Designing a nanobody against a Myb/SANT-like domain-containing protein

Target, a Myb/SANT-like domain-containing protein from Corchorus olitorius (possibly a single domain of it): MVLWSNDEEQVLLECLLSVPRVGEGYGSGWIQRVESMFNTRVPGKNPGQVGIFCKLRNMKREYGSGHLNNKPLRNIQLLGQLCRSMD

Starting nanobody: DVQLVESGGGLVQPGGSLRLSCAASGRITRDTPMGWFRQAPGKAREFVVAIDGGLGAIDAVSLEGRFTISRDNAKNTVYLQINSLRPEDTAVYYCASSSSDDLSGIRTPGFYDYWGQGTLVTVSS

Predicted starting complex, target first:
């Protein structure tokens, strides 16, 4: 089980929100771009592309289910922006 | 429970493009993880790309973005667009789906519960 801090989650969300949407998703190479940006901003964590993919899916699920009690307001706002764009 | 049928394979020239289809039936939804793998003669089955309805696609690091998955939910079909084909892309391509809710294995064959019979892509050398 890989633990993520609120600050690490915020950086991940910011990285994804900076990637342009293409149709209902993200364009080719999006996970590579998010990984690159994340690793630059959070050196040493190195979650890998699958780790990022899983974490984003889990955060989207937590938002959709309302399990947000321990999240900073900024992260809730970023999640809201992400989930509205992903439908 | 789930049946997958690939189609669209054939002989193509280097630099060409090809679109494979995977018609799915049975207990499958738009949120069911689906992926494409390939297997060249004498080699292990290799991950190409997968899609999860919540986020979109994740591809193999080594394939340089030449492989694109898409999903047509109305037809319950996923596609694999293969561009800039090279002789080393010659393989049988398999469609797969998973009932697992844990995506940590999404790039591995063991994550997938159901497999098609495969469709052969041959790139002339």
């Amino acid at each position: 089980m890989v633990l993520w801090s609120n600050d690490e989650e915020q950086v991940l969300l910011e990285c994804l929100l900076s990637v342009p949407r293409v149709g209902e998703g993200y364009g080719s190479g999006w996970i590579q771009r998010v990984e690159s940006m994340f690793n630059t901003r959070v050196p040493g964590k190195n979650p890998g592309q699958v780790g990022i993919f899983c974490k984003l899916r889990n955060m989207k699920r937590e938002y959709g289910s309302g399990h947000l009690n321990n999240k900073p307001l900024r992260n809730i706002q970023l999640l809201g922006q992400l989930c509205r764009s992903m439908d | 429970d789930v049946q997958l049928v690939e189609s669209g394979g054939g002989l193509v020239q280097p630099g060409g493009s090809l679109r494979l289809s995977c018609a799915a039936s049975g207990r499958i939804t738009r949120d069911t993880p689906m992926g494409w793998f390939r297997q060249a003669p004498g080699k292990a089955r290799e991950f190409v790309v997968a899609i999860d309805g919540g986020l979109g696609a994740i591809d193999a690091v080594s394939l340089e973005g030449r492989f694109t998955i898409s999903r047509d939910n109305a037809k319950n079909t996923v596609y694999l667009q293969i561009n800039s084909l090279r002789p080393e892309d010659t393989a049988v391509y398999y469609c797969a789906s998973s009932s697992s809710d844990d995506l940590s294995g999404i790039r591995t064959p063991g994550f997938y519960d159901y497999w098609g019979q495969g469709t052969l892509v041959t790139v002339s050398s």

The target site is mostly helical, with nonpolar residues such as W30, F53, L56 and M86 alongside the positively charged R57, K60 and R61. The nanobody meets it through its three binding loops, CDR1, CDR2 and CDR3. Residues are numbered sequentially along each chain, not by an antibody scheme. All structures and binding effects here come from computation, not from experiment. Each variant is made from and compared with the template, the best design so far, which at first is the starting nanobody.

1. Q: What does L to R at position 55 do? A: It brings a large predicted loss. In CDR2, L55 rests against the target's F53, L56, R57 and M86, and with arginine no reliable binding pose emerges. A positive charge probably fits poorly among nonpolar side chains and beside another arginine.

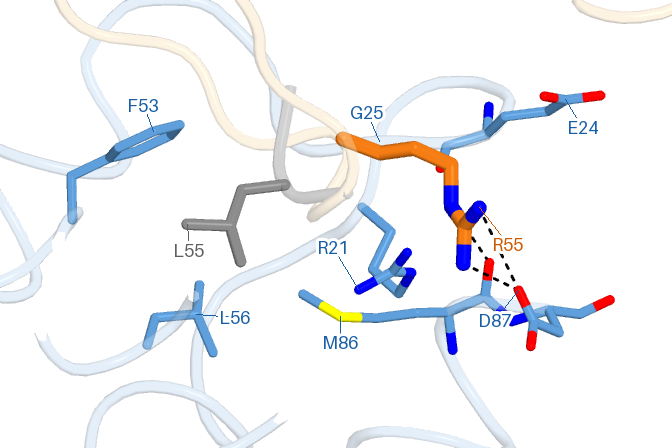
L to R at position 55, with the old side chain gray, the new one orange and target residues, including F53, L56 and M86, blue. Each close-up shows one of several predicted models, with close polar atoms joined by dashes; a bond that most other predictions lack is treated as absent in the text.

2. Q: How does R to W at position 107 fare? A: Computed binding goes down. R107, in CDR3, hydrogen bonds to target Q49 and lies against target V50. The variant cannot be placed with confidence, so the cause is uncertain, though a bulky, rigid tryptophan may be hard to accommodate.

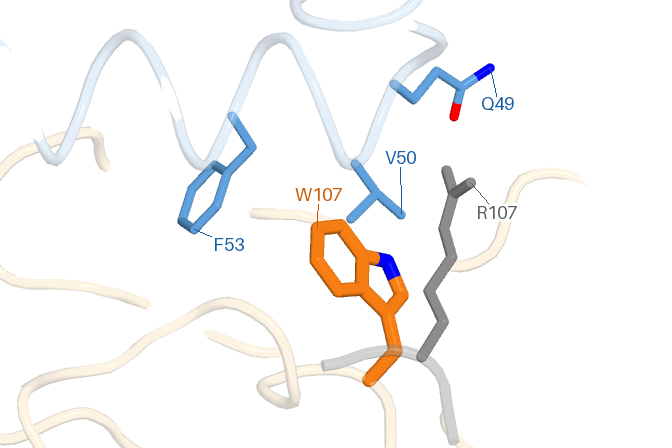
R to W at position 107, with target Q49, V50 and F53.

3. Q: What about L to P at position 55 with D to N at position 101? A: Computed binding holds about level. Binder P55 trades the target's F53, L56 and R57 for L16, Y26 and W30, keeps M86, and forms a backbone hydrogen bond with Y26. In CDR3, neutral N101 gives up the salt bridges to target R57 and R61, while the backbone of binder G53 gains a bond to target K60. These shifts may offset one another.

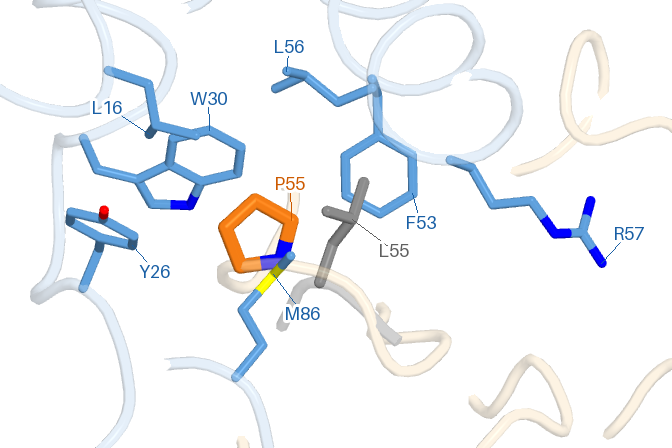
L to P at position 55, with target L16, Y26, W30, F53 and M86.

4. Q: What follows from D to I at position 59? A: The change is predicted to diminish binding. D59, in CDR2, hydrogen bonds to target Q32, which an isoleucine side chain cannot do. That may explain the result, but there is no trustworthy pose to confirm it.

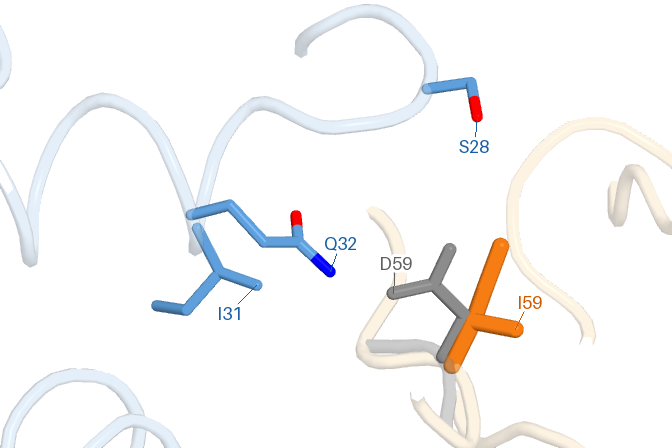
D to I at position 59, with target S28, I31 and Q32.

5. Q: How do R to G at position 30 and I to L at position 106 work together? A: They give a predicted loss. In the template, R30 of CDR1 forms a salt bridge with target E24, and I106 of CDR3 leans on target F53. Glycine removes the charge and leucine alters the shape, but the variant's pose is uncertain and neither change can be singled out.

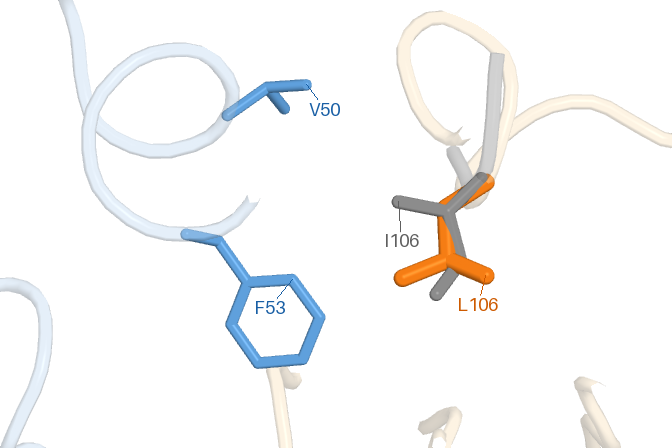
I to L at position 106, with target V50 and F53.

6. Q: What does P to I at position 33 do? A: Computed binding goes up, and this variant becomes the template. P33, in CDR1, has no steady contact, and isoleucine only grazes target F53 and R57. Elsewhere, the backbones of binder D31 and L55 gain hydrogen bonds to target R57 and Y26 respectively, and binder L103 reaches target C54, although binder D52 loses its salt bridge to target R57. Removing the rigid proline may let the loops settle better.

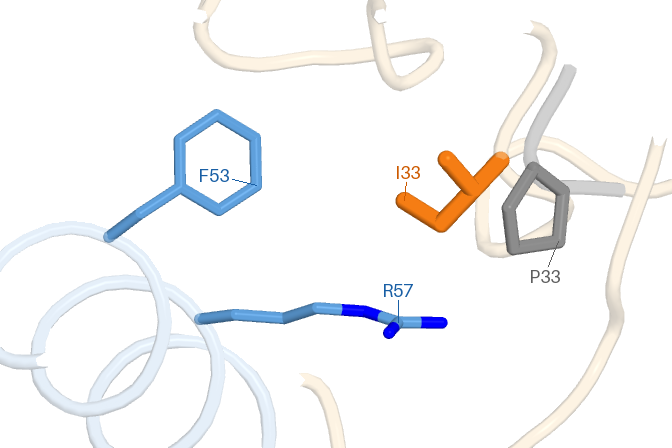
P to I at position 33, with target F53 and R57.

7. Q: What about S to R at position 100 with R to Y at position 107? A: Predicted binding is about the same. Binder position 100 loses its backbone hydrogen bond to target R57, and Y107 stays against target V50 without the bond to Q49. New packing of binder I33 against target F53 may compensate.

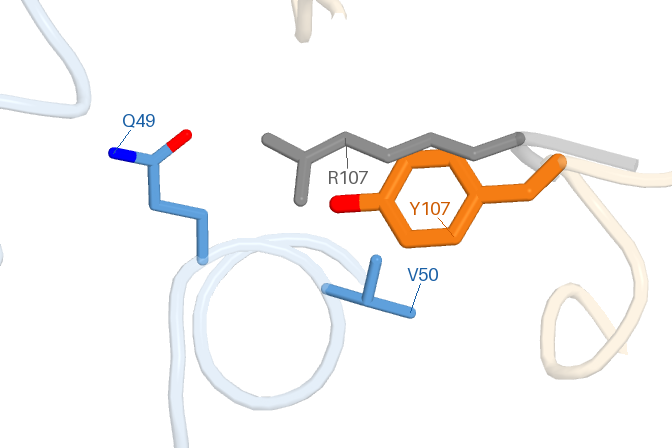
R to Y at position 107, with target Q49 and V50.

8. Q: How does G to L at position 56 fare? A: Computed binding hardly moves. The CDR2 glycine only skims the target's Y26, W30 and F53, whereas leucine presses against them and against target L56 and M86. However, neighboring binder L55 loses its hold on target Y26 and W30, and binder R30 its salt bridge to target E24. The added contacts seem to come at the price of existing ones.

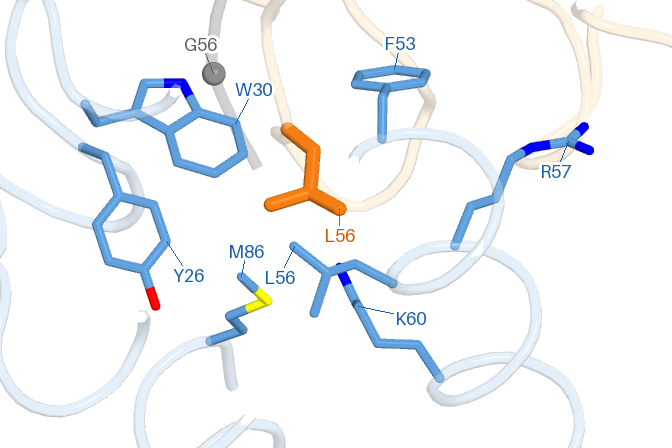
G to L at position 56, with target Y26, W30, F53, L56 and M86.

9. Q: What follows from D to P at position 52 with G to S at position 56? A: Computed binding goes down sharply. In the template's CDR2, D52 sits against target F53 and G56 lies near target Y26, W30 and F53. No dependable pose remains. Both changes restrict backbone freedom, so either could distort the loop.

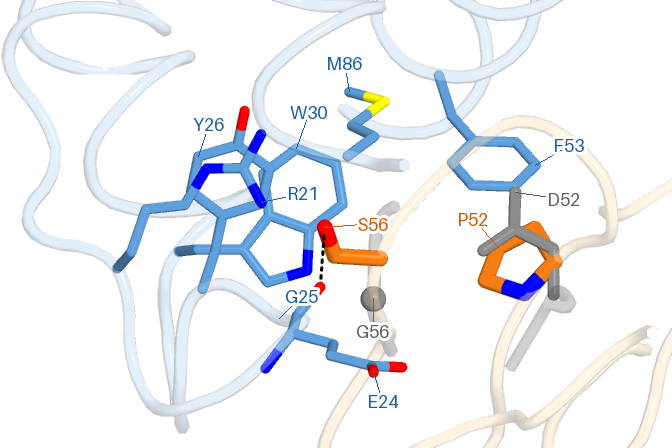
D to P at position 52 and G to S at position 56, with target Y26, W30 and F53.

10. Q: How do L to F at position 55 and I to L at position 58 work together? A: They are predicted to boost binding, and both enter the template. Binder F55 keeps the leucine's contacts and adds packing with target L16, Y26 and K60, while binder L58 holds target Q49 and F53 but leaves V50. Binder D31 and D52 gain salt bridges to target K60 and R57 respectively. The larger ring plausibly fills the nonpolar patch better, though its share of the credit is unknown.

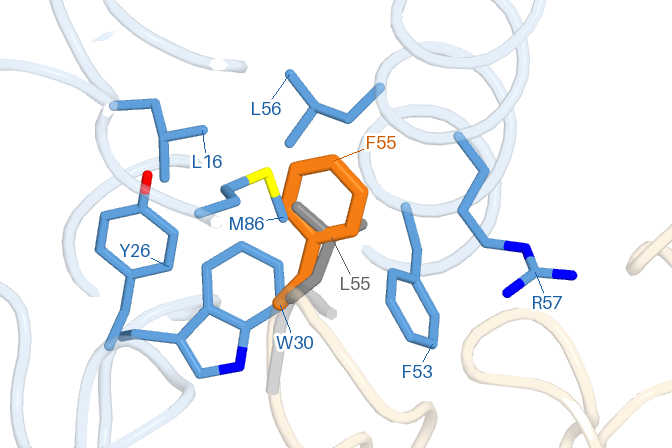
L to F at position 55, with target L16, Y26, W30, F53 and M86.

11. Q: What does G to W at position 54 do? A: It yields a predicted gain and is carried into the template. The glycine's backbone hydrogen bond to target R21 gives way to a broad ring lying against target K60 and M86. Binder F55 now reaches target L82, and framework N73 bonds to target E24. The extra buried surface apparently outweighs the salt bridges lost by binder R30 and D31.

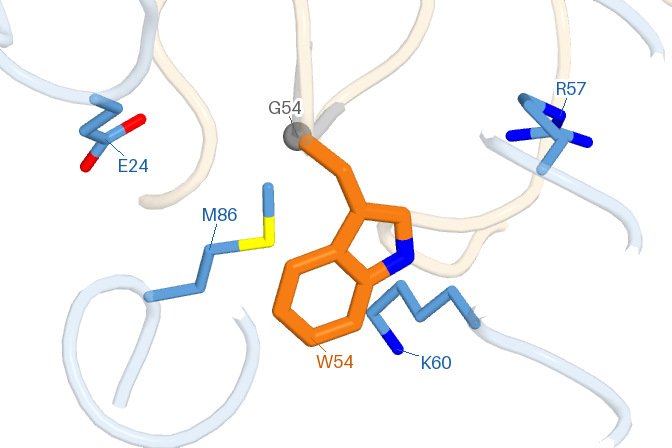
G to W at position 54, with target E24, R57, K60 and M86.

12. Q: What about F to V at position 55 with G to S at position 56? A: The predicted loss is large. The pose shifts, and the extensive packing of binder F55 is replaced by a backbone hydrogen bond from V55 to target K60. Binder S56 meets target F53, L56 and K60, where glycine made only glancing contacts. Valine may be too short for the patch, but serine could also contribute, as it appears in variant 9 too.

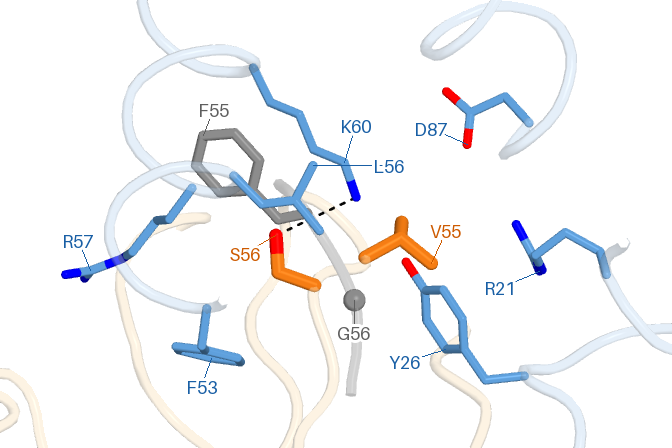
F to V at position 55 and G to S at position 56, with the old binder laid onto the new pose near target F53, L56 and K60.

13. Q: How does D to Q at position 101 fare? A: Predicted binding is essentially unchanged. Like the aspartate, binder Q101 lies against target R61, and it adds a hydrogen bond there. A negative charge at this position seems dispensable in this template.

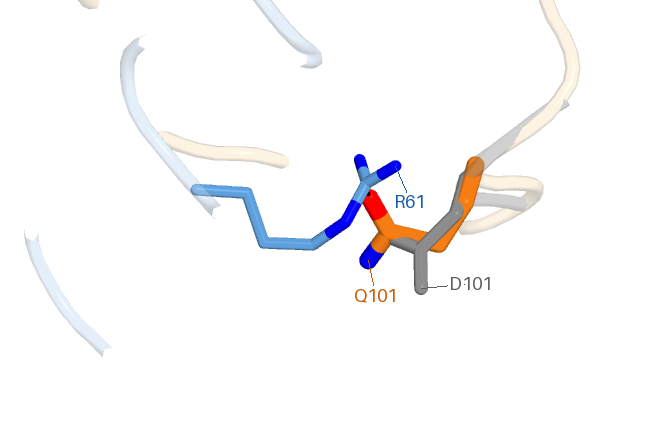
D to Q at position 101, with target R61.

14. Q: What follows from S to N at position 100? A: Computed binding stays about where it is. Binder S100 only brushes target R57, and asparagine finds no lasting partner, so little seems to depend on this side chain. Binder N73 loses its backbone bond to target E24 at no evident cost.

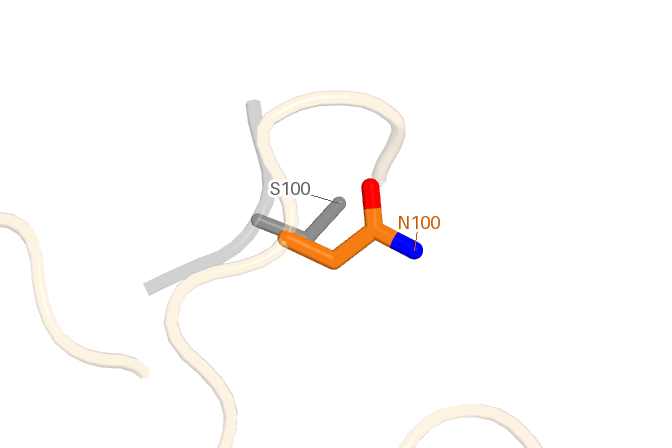
S to N at position 100, with no target residue close enough to be drawn.

15. Q: How do D to E at position 31 and A to W at position 57 work together? A: They are predicted to diminish binding greatly. Both keep their backbone hydrogen bonds, to target R57 and W30 respectively. Binder E31 adds a salt bridge to target R61, and binder W57 covers target G27 and S28. Meanwhile, binder F55 and D101 lose packing with target L82 and R61, and binder D72 nears the like-charged target E24. These mixed contacts do not explain so large an effect.

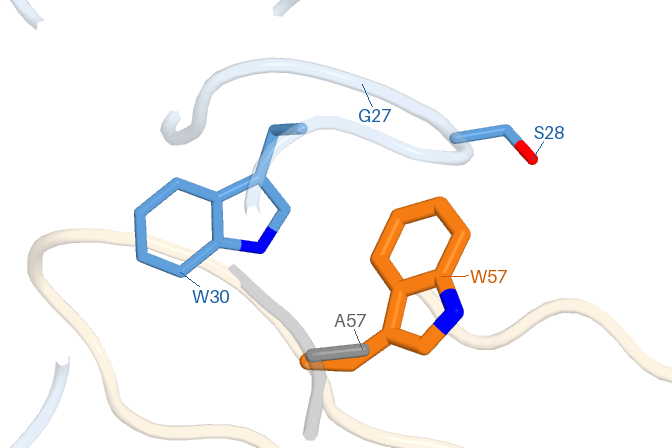
A to W at position 57, with target G27, S28 and W30.

16. Q: What about D to I at position 52 with W to F at position 54? A: Computed binding goes far down. Binder D52 touches target F53 and pairs with target R57, while binder W54 lies on target K60 and M86. The variant has no convincing pose. The lost charge, the smaller ring or both may be responsible.

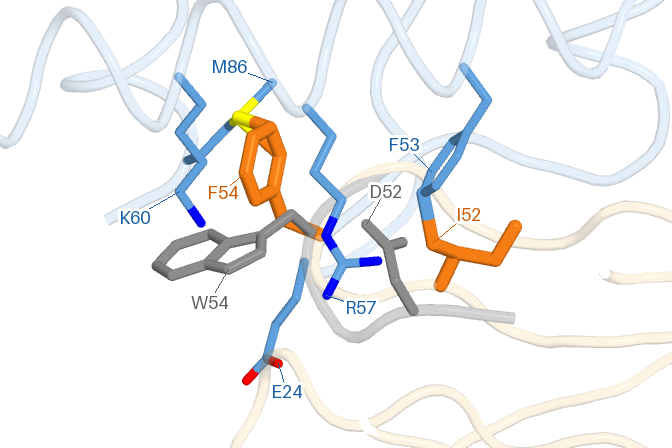
D to I at position 52 and W to F at position 54, with target F53, R57, K60 and M86.

17. Q: What follows from D to L at position 52 with R to L at position 107? A: The result is a predicted loss. Binder L52 still meets target F53 but cannot form the salt bridge to R57, and binder L107 drops the arginine's faint contact with target Q49 and V50. Binder F55 also loses target K60, amid other rearrangements. The missing salt bridge may matter, although variant 6 has a predicted gain without it.

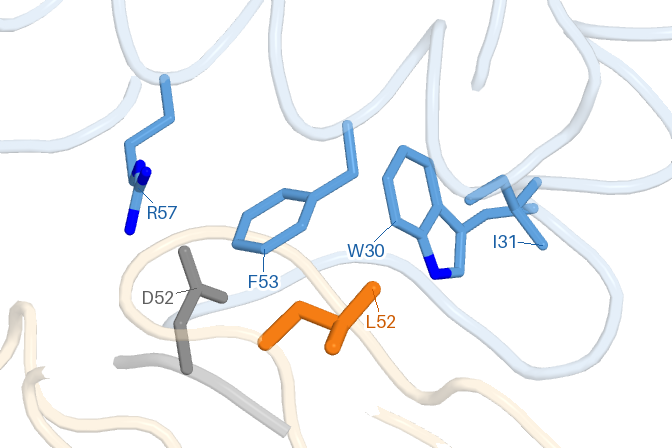
D to L at position 52, with target W30, I31, F53 and R57.

The best design overall is variant 11, a large predicted gain over the start, with a confidently modelled interface. It carries P to I at position 33, G to W at position 54, L to F at position 55 and I to L at position 58.

Final nanobody: DVQLVESGGGLVQPGGSLRLSCAASGRITRDTIMGWFRQAPGKAREFVVAIDGWFGALDAVSLEGRFTISRDNAKNTVYLQINSLRPEDTAVYYCASSSSDDLSGIRTPGFYDYWGQGTLVTVSS

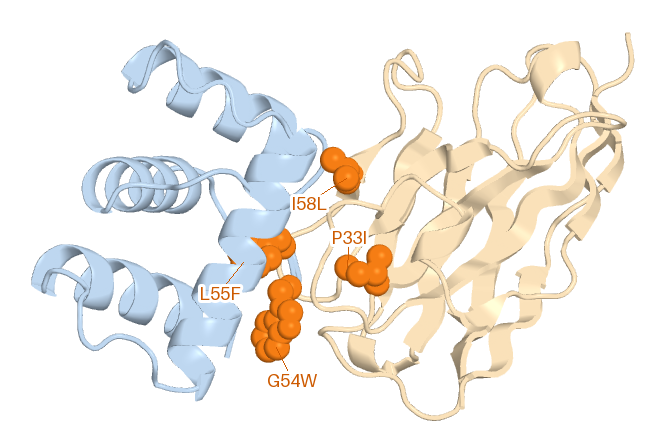
The final complex, with the target pale blue, the binder pale orange and the side chains that differ from the start as orange spheres.

The predictions favor a binder whose CDR2 covers the target's nonpolar patch. That means a large nonpolar side chain at position 55, where phenylalanine reaches target L16, W30, F53, L56, L82 and M86, and tryptophan at position 54 against target K60 and M86. Aliphatic side chains at binder positions 58, 103 and 106 surround target F53. Isoleucine is preferred to proline at position 33, and aspartate is worth keeping at position 52, beside target R57, though its replacements all come paired with other changes. Binder positions 100 and 101 tolerate the polar alternatives tried.

The predictions disfavor arginine at binder position 55, isoleucine at 59 and tryptophan at 107. With less certainty, because the changes come in pairs, they also argue against valine at 55, serine at 56, glycine at 30 with leucine at 106, and glutamate at 31 with tryptophan at 57. Extra contacts alone do not ensure a predicted gain, and added bulk seems to help most when it preserves the packing around binder position 55.